# Side-chain swaps in a nanobody against a PucR helix-turn-helix domain protein

The surface covered by the nanobody was a set of helices and adjoining loops, mixing charged side chains with leucine, isoleucine and tyrosine. It belonged to the target, a PucR C-terminal helix-turn-helix domain-containing protein from Bacillaceae. All structures and binding effects described here were computed, not measured.

Target sequence: MNVVFHRFRQKGFALFEELGAYTILHHLDNKEAVEFFIKRHLEPLLNYSEGKSMDLFHTLRVFLYNNGNIKNSAEELFIHRSSLLYRLEKIESLLEIDLNDADHRFNMMMAYKLYDLYYSKTTERI

Starting nanobody: QVQLVESGGGLVQAEGSLRLSCLVSGDELSNGLVGWYRQAPGKQREFVARIWASGSTDYADSVRGRFTISKDNSKKTLYLQMGSLQPEDTAVYYCRLFDRDYYWGQGTQVTVSS

Predicted structure:
Amino acid sequence: MNVVFHRFRQKGFALFEELGAYTILHHLDNKEAVEFFIKRHLEPLLNYSEGKSMDLFHTLRVFLYNNGNIKNSAEELFIHRSSLLYRLEKIESLLEIDLNDADHRFNMMMAYKLYDLYYSKTTERI
Amino acid sequence: QVQLVESGGGLVQAEGSLRLSCLVSGDELSNGLVGWYRQAPGKQREFVARIWASGSTDYADSVRGRFTISKDNSKKTLYLQMGSLQPEDTAVYYCRLFDRDYYWGQGTQVTVSS
């Protein structure tokens, strides 16, 4: 997900202040440091590929961007709550993290923000 | 709307070599994170190799030293040079682009006979 500047008032438009961390992150020019950070935190999910229907990299991204809300995340992924809980347990095991830990969540969110900023050629969103 | 087309698979004798290609439509190869995965019959799909936009590479332990991933941005092509092939390398090989939409190719079969 690229840094997004929404100008339309009807869509809950992004003001400069609403861009948050992107106001800082888009100044990072060192691709190797960005890649190292993403790899350090997300490499097991980048390697994981058990079946085409269980994309753990995307699952964690949706969960974090929904602020850890199980219901909203399962709805966005079009899966049952029990399937999401199973995936989250697998994610925690692969990454050796606790998704309820604030520092772990921060690092994961940062990794996805950097990934979306530099490697996702997608529609702008905030 | 990115399309990934693998080619170069085939039958090869043990200790042989093969080069796989993945044509990436659009401009995603230059800046994207791309890699190769494989799935042997009755096995889970597994990571093989990955190349970052910077040119940095990652390899699974099982292929390190035998396989080399590379890309040619001008030809929009990702490569996997496979050397010292063994029967255990027999699999369908898939190209993958890590993007918002999670693109996979259709796969190319590699068969290594003893």

Residues are numbered sequentially along each chain, without an antibody numbering scheme. Every swap was made in the binder, and each mutant was built from and compared with the incumbent, the best design up to that point.

## 1. Tyr102Ser

Tyr102, in CDR3, lay against target Asp55. Replacing it with serine was predicted to improve binding, and the mutant became the incumbent. Ser102 hydrogen-bonded to Asp55, while binder Phe98 gained contact with target Phe57. A small polar side chain may have suited the carboxylate and left the loop more room to settle.

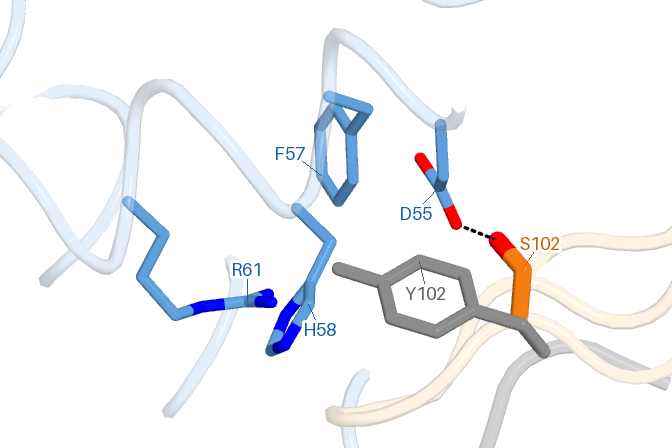
Tyr102Ser near target Asp55, Phe57 and His58, with the old side chain gray, the new one orange and target residues blue. Here and below, any dashes link polar atoms that lie close in one sampled model; a bond that most other predictions lack is treated as absent in the text.

## 2. Asn31Lys + Arg50Ser + Arg100Tyr

Asn31 in CDR1 grazed target Tyr118 and Tyr119. Arg50 in CDR2 formed a salt bridge with target Glu43, packed against Leu46 and hydrogen-bonded to Asn47. Arg100 in CDR3 made backbone hydrogen bonds with target His58 and Arg61 and touched Thr122. Together the swaps were predicted to impair binding severely and were discarded. No reliable binding mode emerged. Losing Arg50's contacts was a plausible cause, but was not tested alone here.

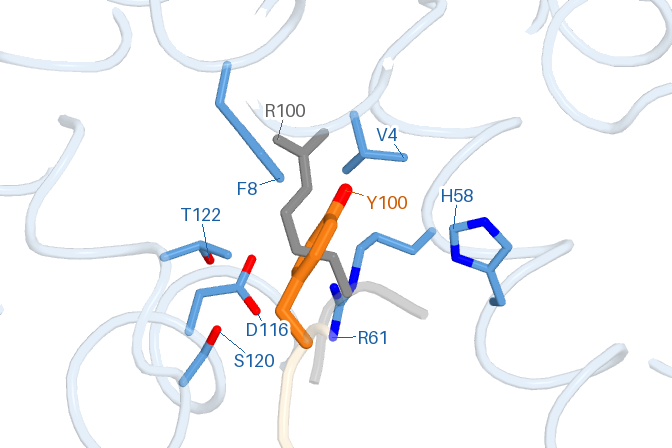
Arg100Tyr near target His58, Arg61 and Thr122.

## 3. Ala53Leu + Asp99Ser + Asp101Tyr

Ala53 in CDR2 rested on target Tyr119. In CDR3, Asp99 hydrogen-bonded to target Ser120 and the Lys121 backbone, and Asp101 only brushed target His58. This combination was predicted to be helpful, and all three swaps were carried forward.

Leu53 packed against target Tyr118 and Tyr119, with backbone hydrogen bonds to Glu35 and Tyr119. Ser99 made a backbone hydrogen bond to target Tyr115, and Tyr101 lay against target His58, although Ser102 lost its bond to Asp55. Better packing on the aromatic residues may have helped, but no single swap could be credited.

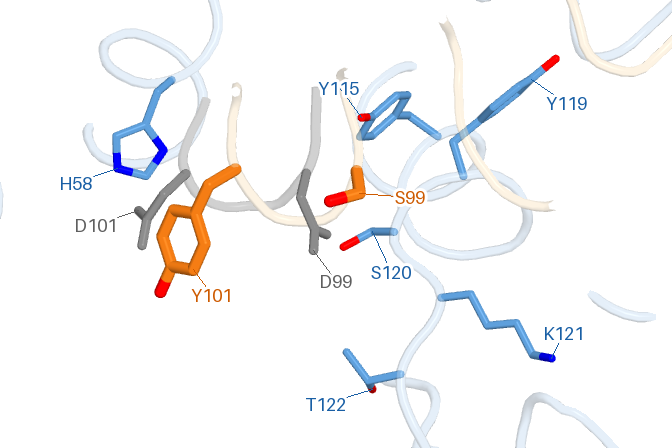
Asp99Ser and Asp101Tyr near target His58, Tyr115, Ser120 and Lys121.

## 4. Trp52Arg

Trp52 in CDR2 spanned target Glu35, Ile38, Lys39, Leu46 and Tyr119. Arginine there was predicted to be very harmful and was not kept. The mutant could not be placed on the target with confidence. A flexible, charged side chain probably could not replace the broad indole ring over this partly hydrophobic patch.

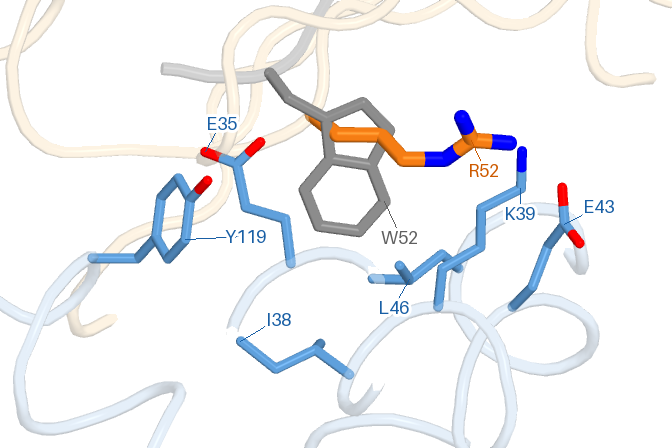
Trp52Arg, laid onto the earlier design's pose, near target Glu35, Ile38, Lys39, Leu46 and Tyr119.

## 5. Asp58Phe + Arg96Phe + Tyr101Phe

Asp58 in CDR2 formed a salt bridge with target Lys39, close to the like-charged Glu43. In CDR3, Arg96 paired with target Asp55 and hydrogen-bonded to the Tyr48 backbone, while Tyr101 touched target His58. The triple swap was predicted to impair binding greatly, so the incumbent stood. No dependable pose was found. Phenylalanine cannot form salt bridges, which suggested a cause without identifying the swap responsible.

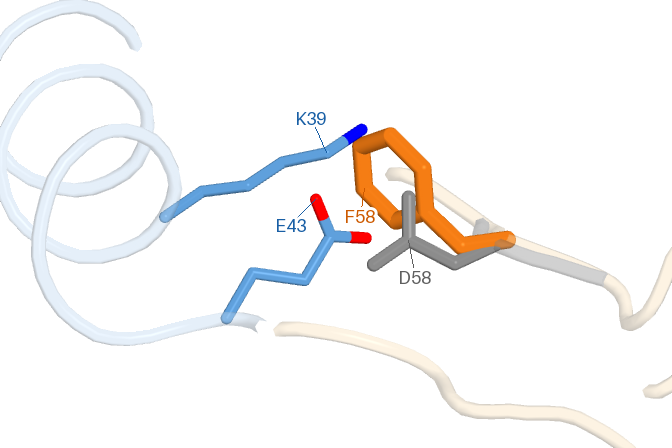
Asp58Phe, laid onto the earlier design's pose, near target Lys39 and Glu43.

## 6. Leu33Val + Trp52His + Tyr101Asn

Leu33 in CDR1 packed against target Leu46 and Tyr119, which Trp52 also covered, and Tyr101 met target His58. These swaps were predicted to be very harmful and were dropped. The binder shifted: Val33 scarcely reached target Tyr115, His52 moved to target Tyr115 and Tyr119, and Asn101 met target Ser53 and Arg87. Shrinking both 33 and 52 may have loosened the hold on Leu46, though the swap at 101 could also have contributed.

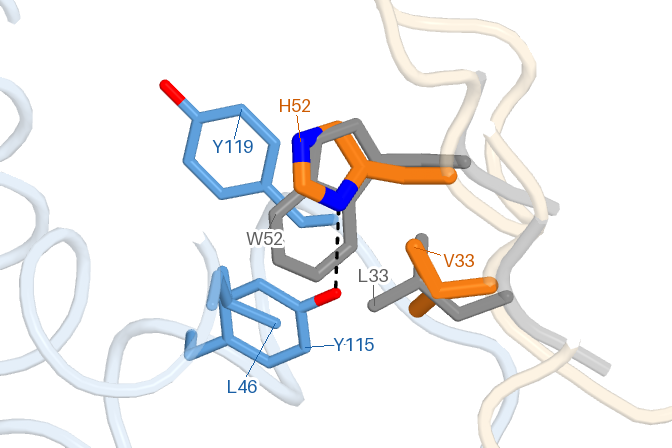
Trp52His and Leu33Val, with the old binder laid onto the new pose, near target Leu46, Tyr115 and Tyr119.

## 7. Ser102Pro

By this stage Ser102 made only glancing contact with target Asp55. Proline was predicted to impair binding, and serine stayed. Pro102 packed against target Asp55 and His58, so the added contact brought no benefit. Its ring may have constrained CDR3, and it offered the carboxylate no hydrogen-bond donor.

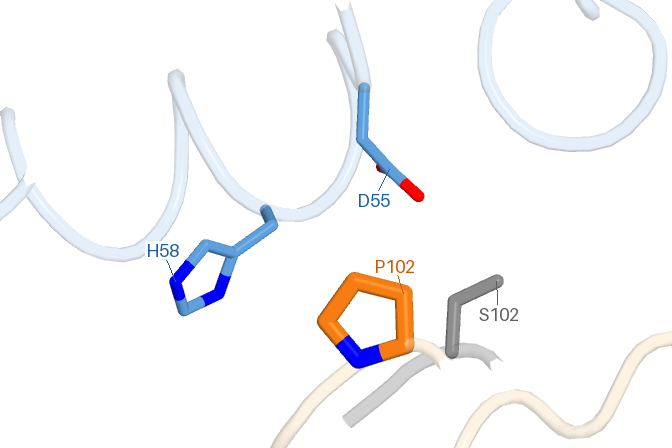
Ser102Pro near target Asp55 and His58.

## 8. Asn31His + Asp58Glu + Ser99Val

Asn31 skimmed target Tyr118, Tyr119 and Lys121, Asp58 paired with target Lys39, and the Ser99 backbone bonded to target Tyr115. The mutant was rejected because it was predicted to impair binding severely. Yet Glu58 kept the salt bridge, Val99 kept the backbone bond, and His31 packed against Lys121. The contacts did not explain so large a loss.

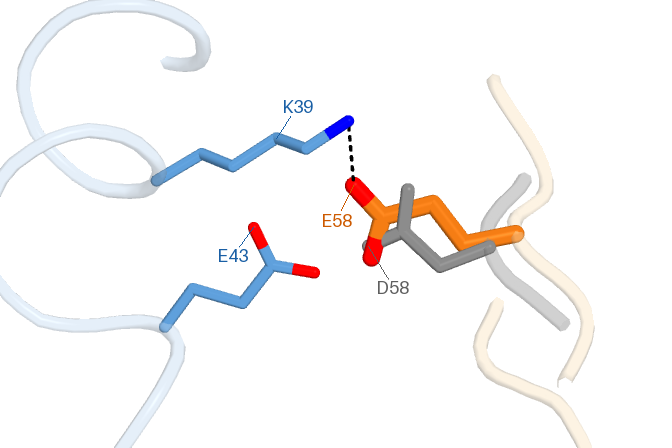
Asp58Glu near target Lys39 and Glu43.

## 9. Leu53Phe

Leu53 lay on target Tyr118 and Tyr119 and made backbone hydrogen bonds with Glu35 and Tyr119. Phenylalanine was predicted to be harmless but no better, and leucine was retained. Phe53 preserved these contacts and also reached target Lys31. The site apparently had room for a ring without rewarding the extra hydrophobic surface.

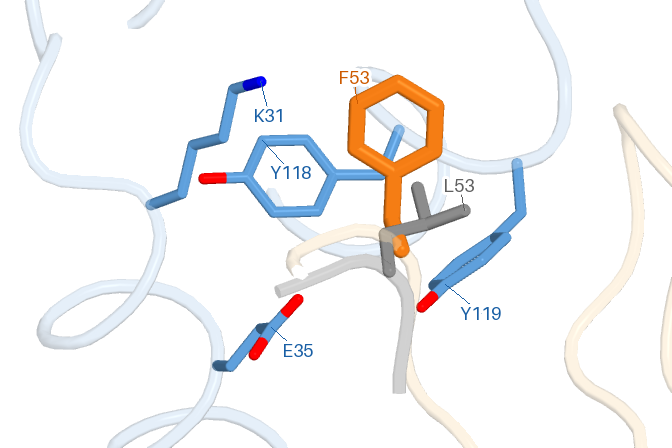
Leu53Phe near target Lys31, Glu35, Tyr118 and Tyr119.

## 10. Arg50Val

In the incumbent, Arg50 packed against target Leu46 and hydrogen-bonded to Asn47. Valine alone was predicted to be very harmful and was discarded. As in mutant 2, which also shortened this residue, no credible pose was obtained. The position probably needed arginine's reach and hydrogen-bond donors, even though the earlier salt bridge to target Glu43 was no longer evident.

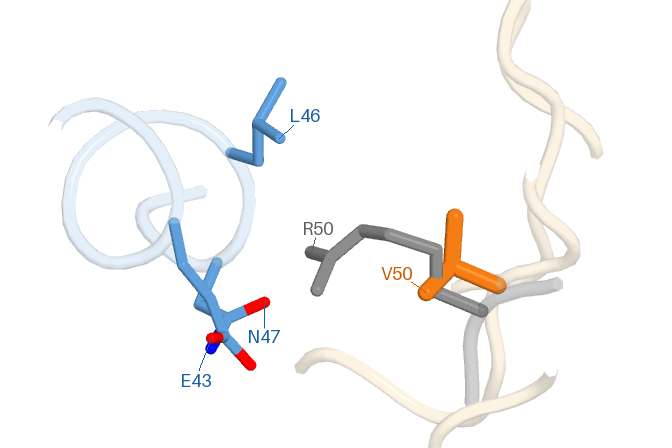
Arg50Val near target Glu43, Leu46 and Asn47.

## 11. Ser99Leu

Ser99 engaged target Tyr115 through a backbone hydrogen bond. Leucine was predicted to leave binding essentially unchanged and was not adopted. Leu99 kept that bond, and binder Ser102 regained its bond to target Asp55. The serine hydroxyl thus appeared dispensable.

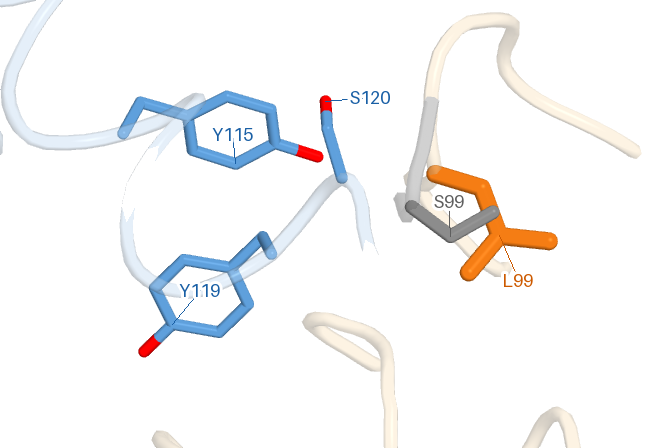
Ser99Leu near target Tyr115, Tyr119 and Ser120.

## 12. Ser102Asn

Ser102 sat at the edge of contact with target Asp55. The swap to asparagine was predicted to be neutral, leaving the incumbent in place. Asn102 both packed against Asp55 and hydrogen-bonded to it. As in mutant 11, restoring a bond to this carboxylate gave no net gain, perhaps because water competes for it.

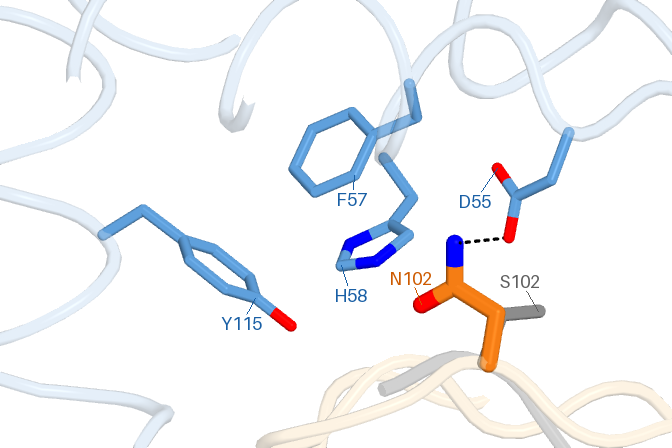
Ser102Asn near target Asp55, Phe57 and His58.

## 13. Asn31Arg + Tyr101His + Ser102Trp

Asn31 lightly touched target Tyr118, Tyr119 and Lys121, Tyr101 packed against target His58, and Ser102 grazed target Asp55. In combination the swaps were predicted to impair binding greatly, and none was kept. Arg31 lay against Lys121, His101 had no stable contact, and Trp102 packed against and hydrogen-bonded to Asp55. Possible causes were the positive charge beside a lysine, the lost His58 contact and renewed bulk at 102.

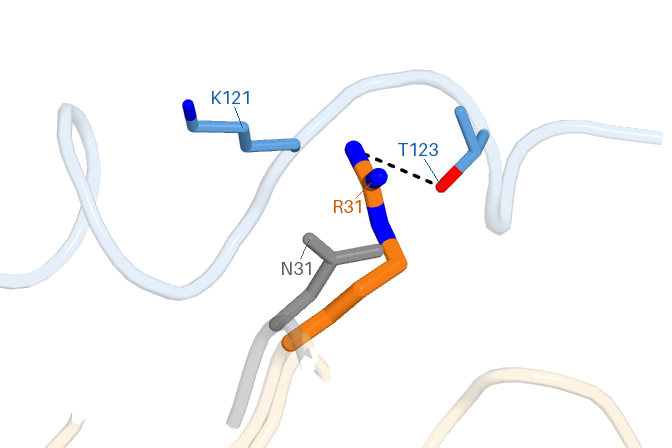
Asn31Arg near target Lys121 and Thr123.

## 14. Gly32Arg + Leu53Val + Ser102Ala

Gly32 in CDR1 just reached target Tyr119, Leu53 bonded through its backbone to target Glu35 and Tyr119, and Ser102 brushed target Asp55. This set was predicted to be very harmful and was abandoned. Arg32 hydrogen-bonded to the Tyr119 backbone and touched target Ser120, while Ala102 stayed marginal. Val53 still met Tyr119 but lost its backbone bonds, and binder Leu33 lost contact with Tyr119. Replacing glycine or introducing β-branched valine may have distorted the loops.

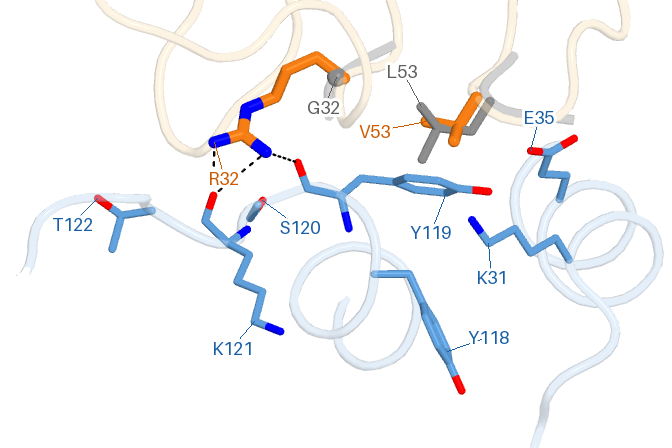
Leu53Val and Gly32Arg near target Glu35, Tyr118, Tyr119 and Ser120.

## 15. Leu53Asn

Leu53 covered target Tyr118 and Tyr119, alongside its backbone bonds to Glu35 and Tyr119. Asparagine was predicted to improve binding, and this mutant became the incumbent. Asn53 kept the backbone bonds and the Tyr119 packing but gave up Tyr118, while binder Arg45 gained contact with target Lys52. The contacts offered no clear explanation. Since phenylalanine had added nothing, a polar residue may simply have suited a partly exposed site or the shape of the loop.

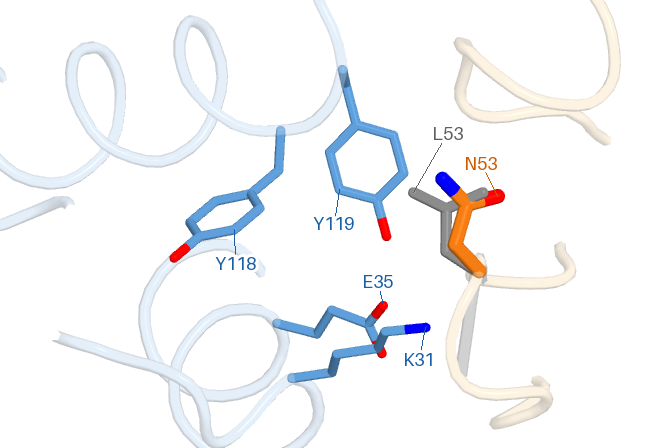
Leu53Asn near target Glu35, Tyr118 and Tyr119.

## 16. Glu28Lys + Ser54Arg + Asp58Gly

Glu28 in CDR1 had no steady partner. Ser54 in CDR2 touched target Glu32 and hydrogen-bonded to Glu35 through both backbone and side chain, and Asp58 paired with target Lys39. The three swaps were predicted to impair binding severely and were not carried forward. The binder had no well-defined placement. Losing the serine hydroxyl or the salt bridge could have been responsible, as could the sharp rise in positive charge.

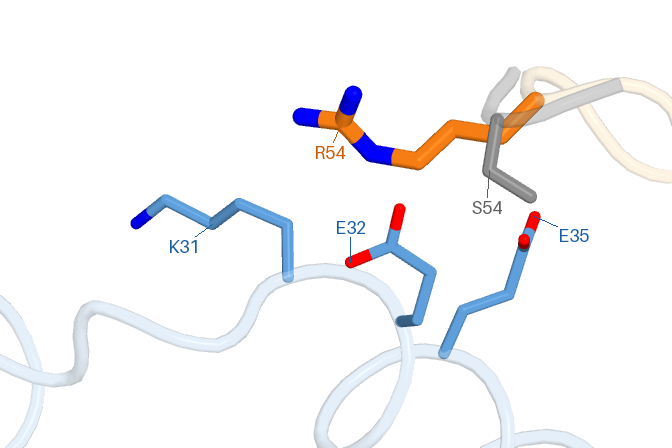
Ser54Arg near target Lys31, Glu32 and Glu35.

## 17. Ser56Lys

Ser56 in CDR2 made only faint contact with target Glu32 and Glu35. Despite these acidic neighbors, lysine was predicted to be very harmful, and serine remained. No trustworthy pose was available to show why. The long cationic side chain may have crowded the interface or been repelled by target Lys39.

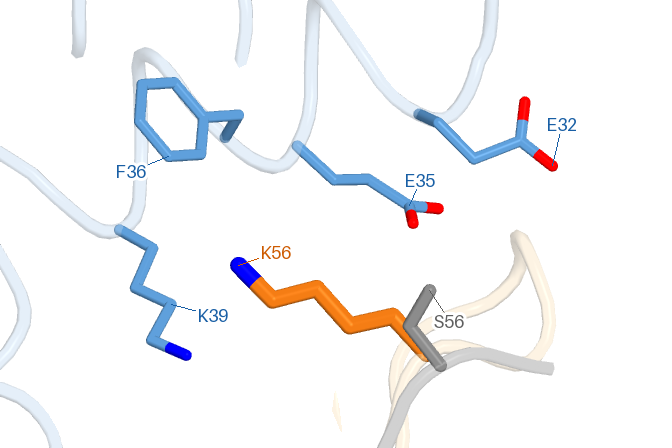
Ser56Lys, laid onto the earlier design's pose, near target Glu32, Glu35 and Lys39.

## 18. Ser99Val

Ser99 still made its backbone hydrogen bond to target Tyr115. Valine, now tested alone, was predicted to impair binding and was rejected. Val99 lost that bond and only skimmed target Phe57, Arg61, Tyr115 and Tyr119. Binder Arg100 gained a salt bridge to target Glu76, but Arg96 lost its pairing with Asp55 and Phe98 its packing on Tyr115. Because leucine was tolerated, β-branching was a likelier cause than hydrophobicity, although Val99 had kept the backbone bond in mutant 8.

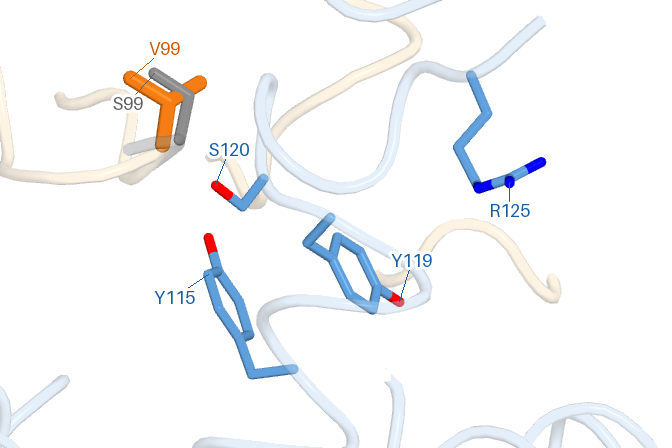
Ser99Val near target Tyr115, Tyr119 and Ser120.

## The best design and what the target favors

Mutant 15 was the best overall, differing from the start by Ala53Asn + Asp99Ser + Asp101Tyr + Tyr102Ser. It was predicted to bind far better than the starting nanobody, with moderate confidence in the modelled interface.

Final nanobody: QVQLVESGGGLVQAEGSLRLSCLVSGDELSNGLVGWYRQAPGKQREFVARIWNSGSTDYADSVRGRFTISKDNSKKTLYLQMGSLQPEDTAVYYCRLFSRYSYWGQGTQVTVSS

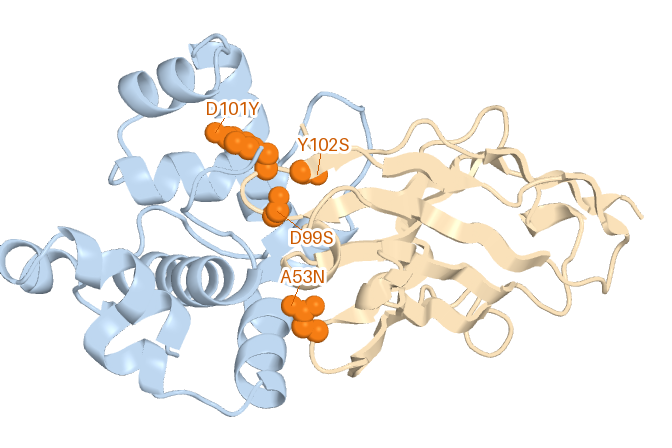
The final complex, with the target pale blue, the binder pale orange and side chains that differ from the start shown as orange spheres.

The predictions favored an interface built around target Leu46 and Tyr119. Single swaps pointed most clearly to binder Trp52, a broad aromatic cover for this patch, and Arg50, a long donor reaching target Asn47. Binder Leu33 and Phe98 added hydrophobic packing, and framework Tyr37, Gln44, Arg45 and Phe47 lined target residues 46 to 52, though none was tested alone.

Around this core, the favored design paired binder Asp58 with target Lys39, Arg96 with Asp55, Ser54 with Glu35 and Tyr101 with His58. Support for these came only from contacts and combined swaps. Elsewhere the predictions preferred small or modest polar residues: asparagine at binder position 53, serine at 56, and serine or asparagine at 102. Position 99 accepted serine or leucine, both of which kept the backbone bond to target Tyr115.

The predictions argued against replacing Trp52, shortening Arg50, and placing lysine at 56, valine at 99 or proline at 102. Every mutant that introduced a lysine or arginine fared far worse, although most carried other swaps too. Extra contacts alone were a poor guide, and the computed gains came with the CDR2 core left intact and its surroundings adjusted.